Side-chain changes in a minibinder against a bacterial NifU-related protein

Target, a bacterial protein of the nitrogen fixation protein NifU family, or possibly one domain of it: MIDDLRELYQEVILDHGKNPRNFRHPDDANREAKGENPMCGDRFMVYLTLKDGVVDDVAFQGRGCAISTASASMMTELVHGKTAEEAETLFHAFHELCTQDEPDIPEGVDDETMEKLMVMSGVRQFPVRVKCATLAWHAMNAALHGEATASSDQY

Starting binder, 91 residues: SREELKKEFDKNFKKAKEEKDINKMFLLFILFMATLLMDNGFDPSDFEKDSKELLKEIKNLKKKLSKEEAEKYYEKMKKIVDKYIKKIEKQ

Computed backbone of the complex, before any changes:
């Protein structure tokens, strides 16, 4: 068993940045929101298909840096199949990991999911890029609540 | 800006070396290089090969390096960073 995350750093950051998953405009989304970071010019649309409170489909399109693209890609894989409440919990967990020295992480996040969140939260070492990493997650959370736009002025 | 990101990288990368923390060193290296290459429109394929070869060397190392190991991998990663900065500057 690997006790560190080195292989995941390369997979999550490089592969997802280069080959983003769910990078498409779905035909049947019933929620969508735009995330825009005016400081670096990143902009994404996040599309959700909510069925009976479950994220049945999630996708994104737009233009962003390698960090924001990798984070958005990872987000789509992690929240697919989750309830809206679970998806929001993952957003708050990731936000805490990116922004706090001692993050307050809710119980119930499985180890594999937590490992991926921790890898991408390494962006904390580059404070100017934290907004990049959280942008798509803010848009996803806005879409969950039926809001058309998200702000990541701090995140 | 690219200059601001490089300054933060240099600061945190040197700190990670002083802490002898290979995980933090490699994470910073990957994050910086992915940002540098992809944000400037470069195909990261050559870097992926460089990073994969480096990963083979470090994947079984303990988290805390010896002083000699920390200097070795700091210089190896720095050399790769410098290589790609020069490629970008030529375009």
């Amino acid at each position: 068993m690997i006790d560190d995350l080195r292989e995941l750093y390369q997979e999550v950051i490089l592969d997802h940045g280069k080959n983003p998953r769910n990078f498409r405009h779905p035909d049947d989304a019933n929620r969508e929101a735009k995330g825009e970071n005016p400081m670096c010019g990143d902009r994404f649309m996040v599309y959700l298909t909510l069925k009976d409170g479950v994220v049945d489909d999630v996708a994104f399109q737009g233009r962003g840096c390698a960090i924001s693209t990798a984070s958005a890609s990872m987000m789509t894989e992690l929240v697919h199949g989750k309830t809206a409440e679970e998806a929001e919990t993952l957003f708050h967990a990731f936000h805490e990991l990116c922004t706090q020295d001692e993050p307050d992480i809710p119980e119930g996040v499985d180890d594999e999911t937590m490992e991926k969140l921790m890898v991408m939260s390494g962006v904390r070492q580059f404070p100017v890029r934290v907004k990049c990493a959280t942008l798509a997650w803010h848009a996803m959370n806005a879409a969950l609540h039926g809001e058309a736009t998200a702000s990541s002025d701090q995140y | 800006s690219r200059e601001e990101l490089k300054k933060e990288f240099d600061k945190n990368f040197k700190k990670a070396k002083e802490e002898k923390d290979i995980n933090k060193m490699f994470l910073l290296f990957i994050l910086f290089m992915a940002t540098l290459l992809m944000d400037n429109g470069f195909d990261p394929s050559d870097f992926e090969k460089d990073s994969k070869e480096l990963l083979k060397e470090i994947k079984n190392l303990k988290k805390k390096l010896s002083k000699e190991e920390a200097e070795k991998y700091y210089e190896k990663m720095k050399k790769i960073v410098d290589k790609y900065i020069k490629k970008i500057e030529k375009q």

The site comprised a helical face of the target from L5 to K18, a short stretch from C65 to I67, and the region from V119 to R129. The binder's first helix lay against target Q125 to R129, its second crossed the whole site, and its third followed target R6 to K18. All structures and binding outcomes here were predicted by computer, and none was measured. Each candidate was built on and compared with the reference, the best design up to that point.

Candidate 1 changed K to T at position 24, in the second helix. The predicted interaction with the target was essentially unaffected. Binder K24 had only grazed target Q125, and threonine made no lasting contact, so there was probably little to lose. The starting design remained the reference.

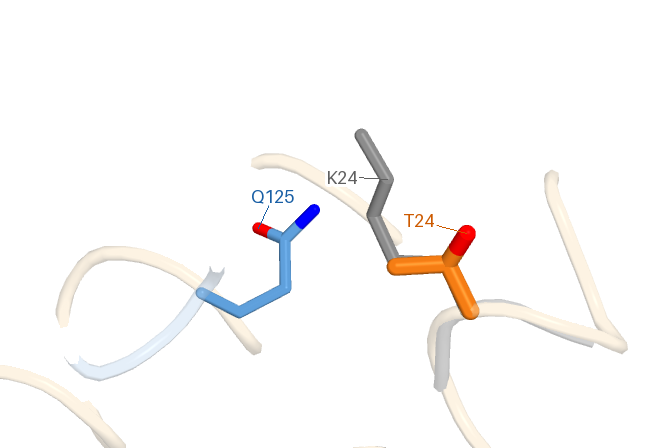
K to T at position 24 beside target Q125, with the old side chain gray, the new one orange and the target blue. Only one of the repeated predictions is pictured each time, with dashes for its possible hydrogen bonds; the text goes by what most predictions agree on, which may be fewer bonds.

Candidate 2 changed S to L at position 51, in the third helix. With leucine present, the binder's modelled hold loosened. Serine had hydrogen-bonded to target Q10, whereas leucine could only rest against it, and the bond from binder S45 to target K18 also disappeared. A small polar group seemed the better partner for the glutamine amide. Serine stayed.

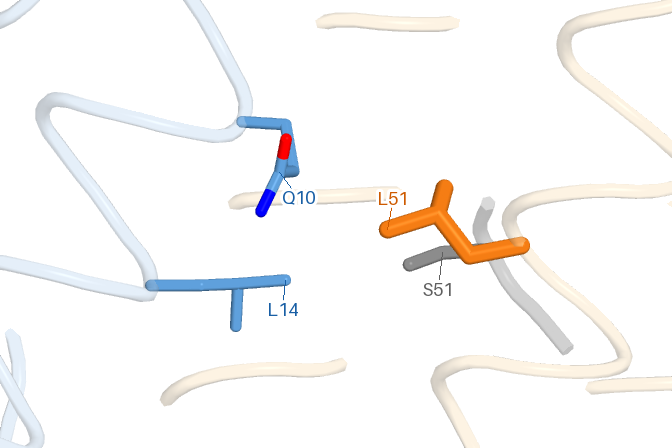
S to L at position 51, with target Q10 and L14.

Candidate 3 changed E to N at position 4 and L to F at position 5, both in the first helix. With the pair in place, the target was predicted to be engaged better than by the reference. Position 4 had no stable target contact in either form. F5 lay against target F126 and R129 as leucine had, while binder K24 settled against target Q125 and binder A34 against target L14. A few contacts elsewhere lapsed. An aromatic ring plausibly suited the neighbouring phenyl and guanidinium groups, but the gain could not be assigned to either change alone. Both passed into the new reference.

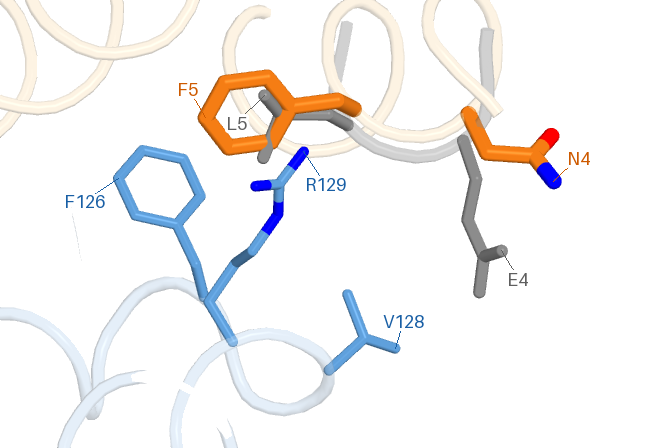
E to N at position 4 and L to F at position 5, with target F126, V128 and R129.

Candidate 4 changed N to Y at position 23, in the second helix. The computed interaction suffered badly. The asparagine's hydrogen bond to target R6 gave way to tyrosine contacts with target M1 and I2. The binder shifted on the target, parting its I30 from target I13 and its A34 from target L14. The ring apparently could not stand in for the small polar anchor, and the change was dropped.

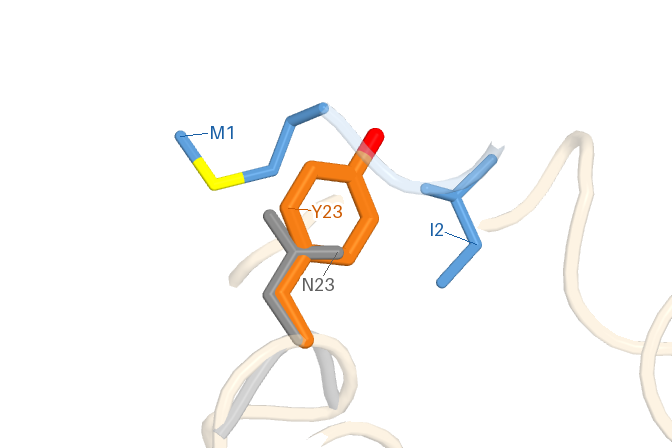
N to Y at position 23, with target M1 and I2 and the old binder laid onto the new pose.

Candidate 5 changed E to Q at position 8, in the first helix. Given this change, the predicted hold tightened. Glutamate had touched only target F126. Glutamine also reached target P127 and V128 and hydrogen-bonded to the V128 backbone. Its amide can donate a hydrogen bond where a carboxylate cannot, which was a likely source of the gain. Binder F5 also met target V128, and binder T35 met target I67. This became the reference.

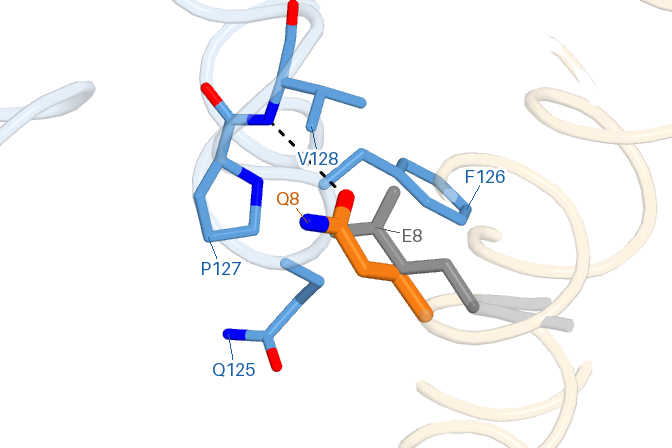
E to Q at position 8, with target Q125, F126, P127 and V128.

Candidate 6 changed E to F at position 48, in the third helix. With phenylalanine in place, modelled engagement fell far below that of the reference. Glutamate had formed a salt bridge with target K18, while the ring lay against target Q10 and L14. Binder D43 picked up a salt bridge to the lysine but apparently did not compensate, suggesting that the placement of the charge mattered. E48 was retained.

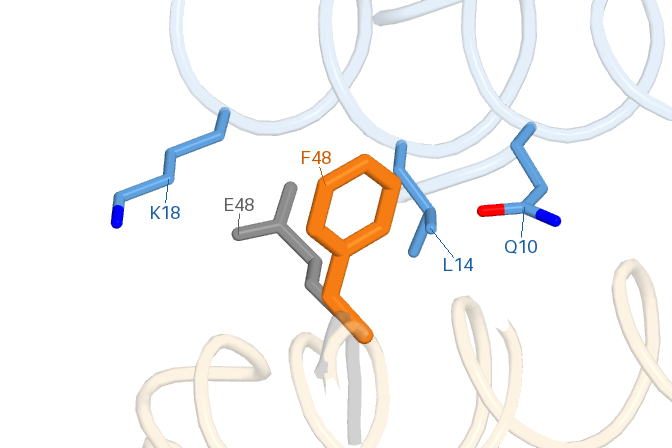
E to F at position 48, with target Q10, L14 and K18.

Candidate 7 changed L to D at position 28, in the second helix. The predicted interaction suffered. Leucine had covered target Q125 and F126, but aspartate reached only F126, and binder Q8 lost its bond to the target V128 backbone. A short, charged side chain was probably a poor neighbour for the aromatic ring. The reference stood.

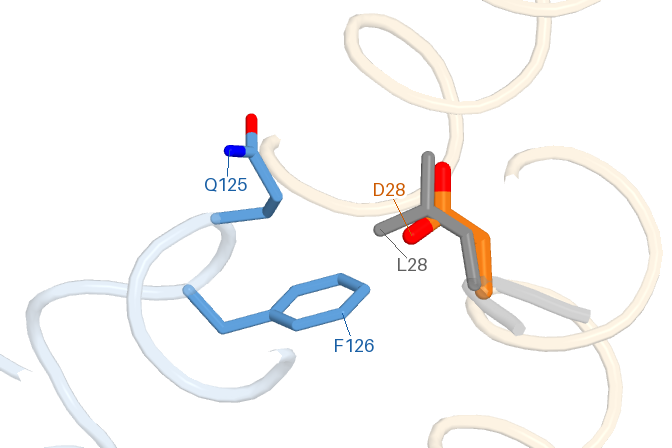
L to D at position 28, with target Q125 and F126.

Candidate 8 changed F to V at position 5, in the first helix. With valine there, the computed hold weakened. It scarcely reached target F126, V128 and R129, all of which phenylalanine had pressed against, and binder Q8 again lost its hydrogen bond. The position appeared to need reach as well as hydrophobicity, and F5 stayed.

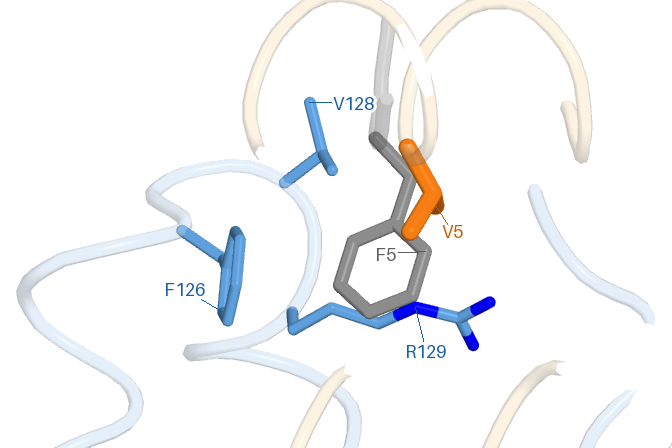
F to V at position 5, with target F126, V128 and R129.

Candidate 9 changed N to W at position 23. The target was predicted to be engaged less well than by the reference. Tryptophan leaned on target I2 and R6 without the hydrogen bond to R6, and binder F26 lost touch with that arginine. Both aromatic replacements had forfeited the same bond, suggesting that it was worth more than added bulk. N23 was kept.

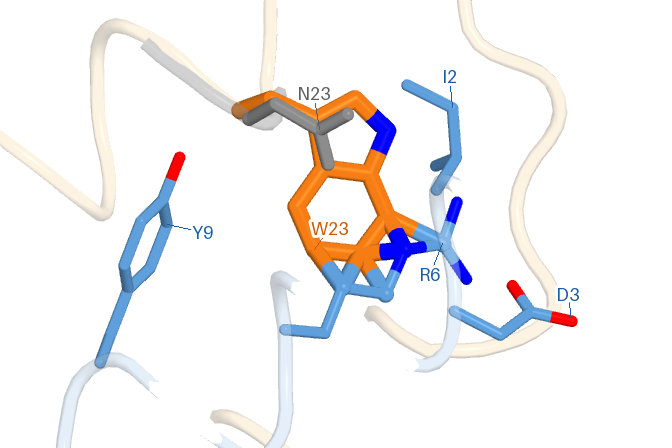
N to W at position 23, with target I2, D3, R6 and Y9.

Candidate 10 changed L to K at position 27 and L to F at position 28, in the second helix. The modelled interaction suffered severely. The local contacts did little to explain this: K27 still met target Y9 and added G122, and F28 still met target Q125 and F126. Elsewhere, binder Q8 lost its hydrogen bond and binder K24 left target Q125. A partly buried charge or a crowding ring could have been responsible, but the two were not separated. Neither was carried forward.

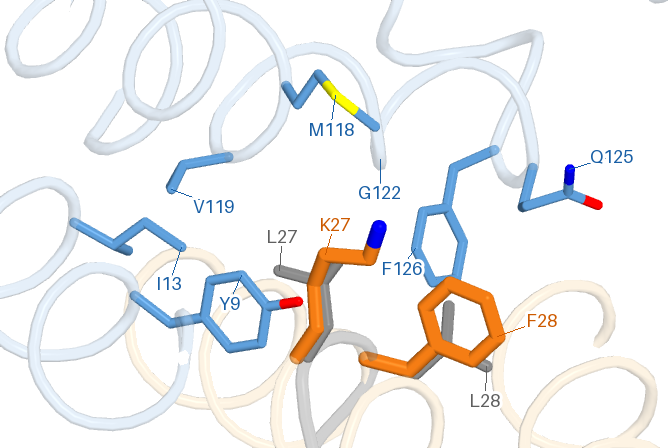
L to K at position 27 and L to F at position 28, with target residues including Y9, G122, Q125 and F126.

Candidate 11 changed D to Y at position 39, in the second helix. Once tyrosine was present, the predicted hold loosened greatly. Aspartate had touched target C65, hydrogen-bonded to the A66 backbone and formed a salt bridge with R129. Tyrosine found no stable partner. The compact carboxylate seemed to tie together separate stretches of the target in a way the large neutral ring could not. D39 stayed.

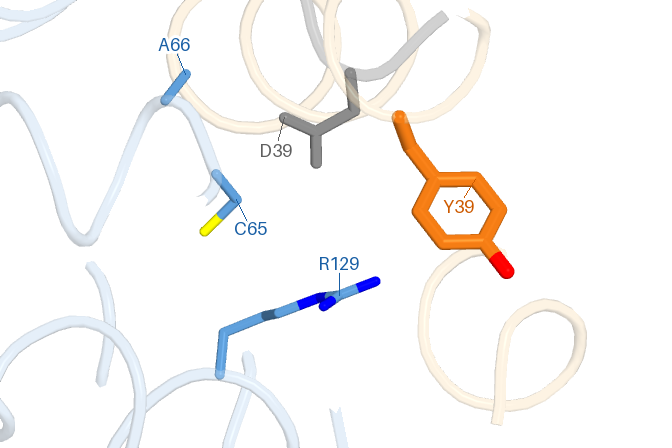
D to Y at position 39, with target C65, A66 and R129.

Candidate 12 changed I to W at position 22, in the second helix. With tryptophan in place, computed engagement was poorer than for the reference. The ring lay against target R6, which isoleucine had only brushed. However, binder I58 stopped packing against that arginine, the backbone of binder L61 lost its bond to it, and binder L55 left target E7. The new contact seemingly came at the expense of better ones, and the change was discarded.

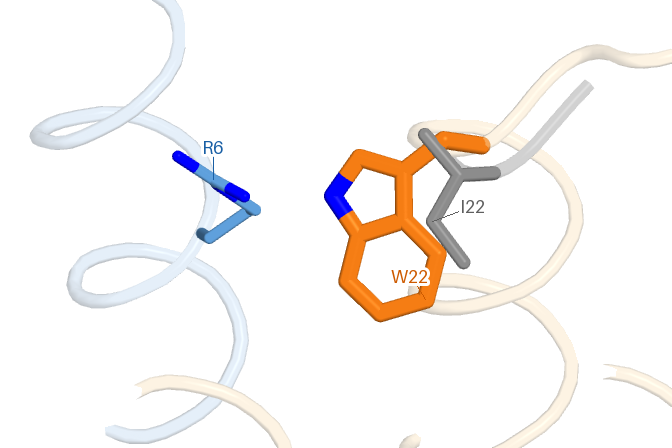
I to W at position 22, with target R6.

Candidate 13 changed F to E at position 26, in the second helix. The predicted interaction deteriorated sharply. Phenylalanine had rested on target R6 and Q10. Glutamate touched target I2 and formed a salt bridge with R6, while binder N23 lost its hydrogen bond to that arginine. The charge pair probably could not repay the loss of both the ring's packing and the existing bond. F26 remained.

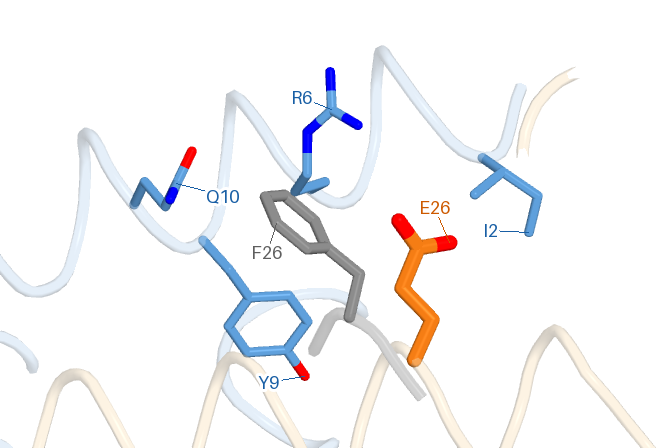
F to E at position 26, with target I2, R6, Y9 and Q10.

Candidate 14 changed L to M at position 31, in the second helix. With methionine present, the modelled hold tightened. It preserved leucine's contacts with target I13, G122 and F126 and extended to I67 and V123, while binder F32 came against target F126. The longer, flexible chain appeared to fill this hydrophobic recess more completely. This became the reference.

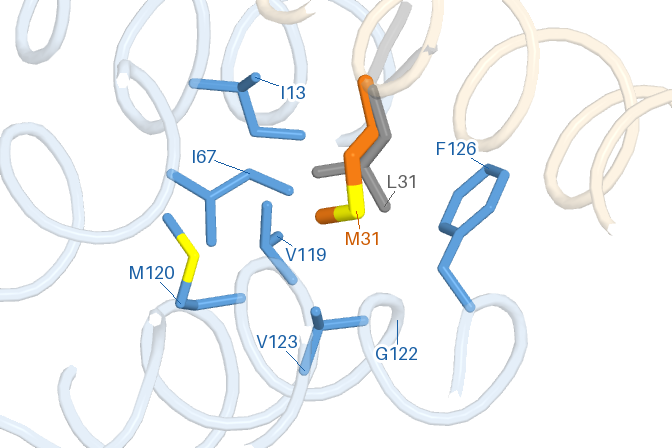
L to M at position 31, with target residues including I13, I67, G122, V123 and F126.

Candidate 15 changed D to I at position 39. With isoleucine in place, the target was predicted to be engaged far less well than by the reference. The side chain only skimmed target C65 and R129, making neither the salt bridge nor the bond to the target A66 backbone. Taken with the tyrosine result, this pointed to the missing carboxylate more than to excess size. Aspartate was kept.

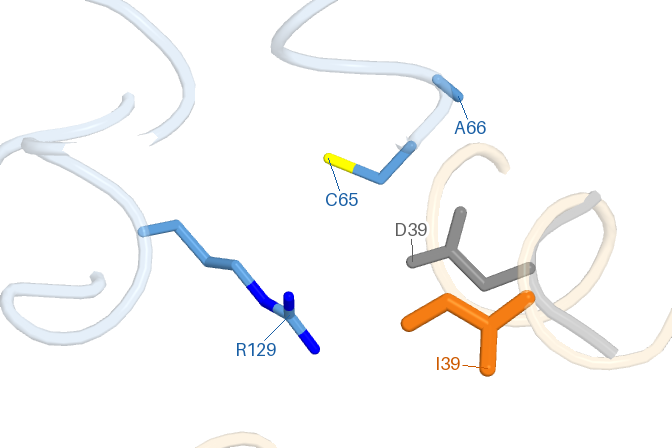
D to I at position 39, with target C65, A66 and R129.

Candidate 16 changed L to I at position 28. The computed interaction was about the same. Isoleucine covered target Q125 and F126 just as leucine had, consistent with a position that accepted either shape of medium aliphatic side chain. The reference kept leucine.

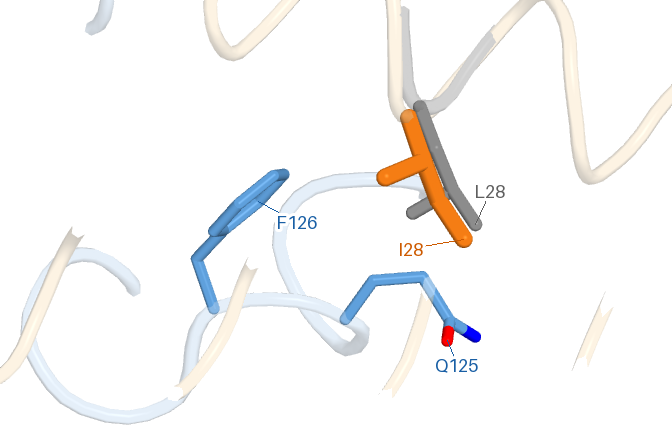
L to I at position 28, with target Q125 and F126.

Candidate 17 changed Q to E at position 8. With glutamate restored, the predicted hold slackened. Contact shrank to target F126 alone, the bond to the target V128 backbone vanished, and binder F5 and F32 lost touch with target V128 and F126, respectively. The reversal supported the earlier inference about the amide, and Q8 stayed.

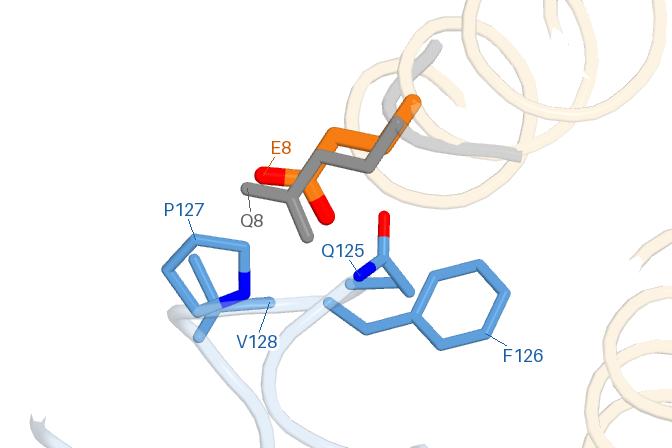
Q to E at position 8, with target Q125, F126, P127 and V128.

The best design overall was candidate 14, with a confidently modelled interface and far better predicted binding than the start. It carried E to N at position 4, L to F at position 5, E to Q at position 8 and L to M at position 31.

Final binder: SRENFKKQFDKNFKKAKEEKDINKMFLLFIMFMATLLMDNGFDPSDFEKDSKELLKEIKNLKKKLSKEEAEKYYEKMKKIVDKYIKKIEKQ

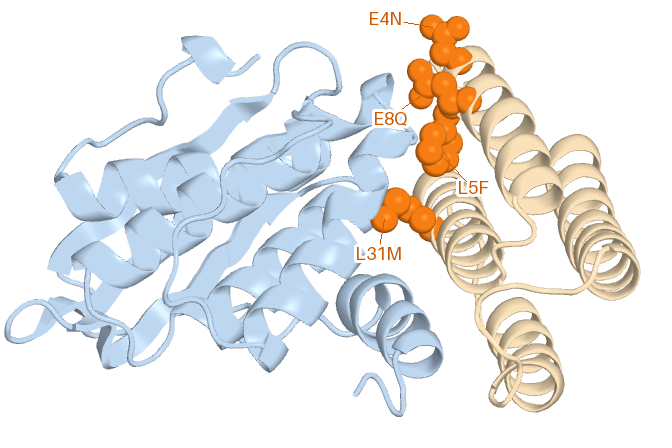
The final complex, with the target pale blue, the binder pale orange and the side chains that differ from the start as orange spheres.

Around target F126, the predictions favored close hydrophobic packing from the binder: a large side chain such as phenylalanine at position 5, leucine or isoleucine at 28, and methionine at 31 reaching toward target I67 and V123. They also favored well-placed polar groups, namely glutamine at 8 for the target V128 backbone, aspartate at 39 for target A66 and R129, glutamate at 48 for target K18, and serine at 51 for target Q10. Target R6 was best served by asparagine at 23 and phenylalanine at 26, with its bonds to the binder backbone left intact. The predictions weighed against trading those polar contacts for hydrophobic bulk, shrinking position 5, placing tryptophan at 22, putting acids at 8, 26 or 28, and combining lysine at 27 with phenylalanine at 28.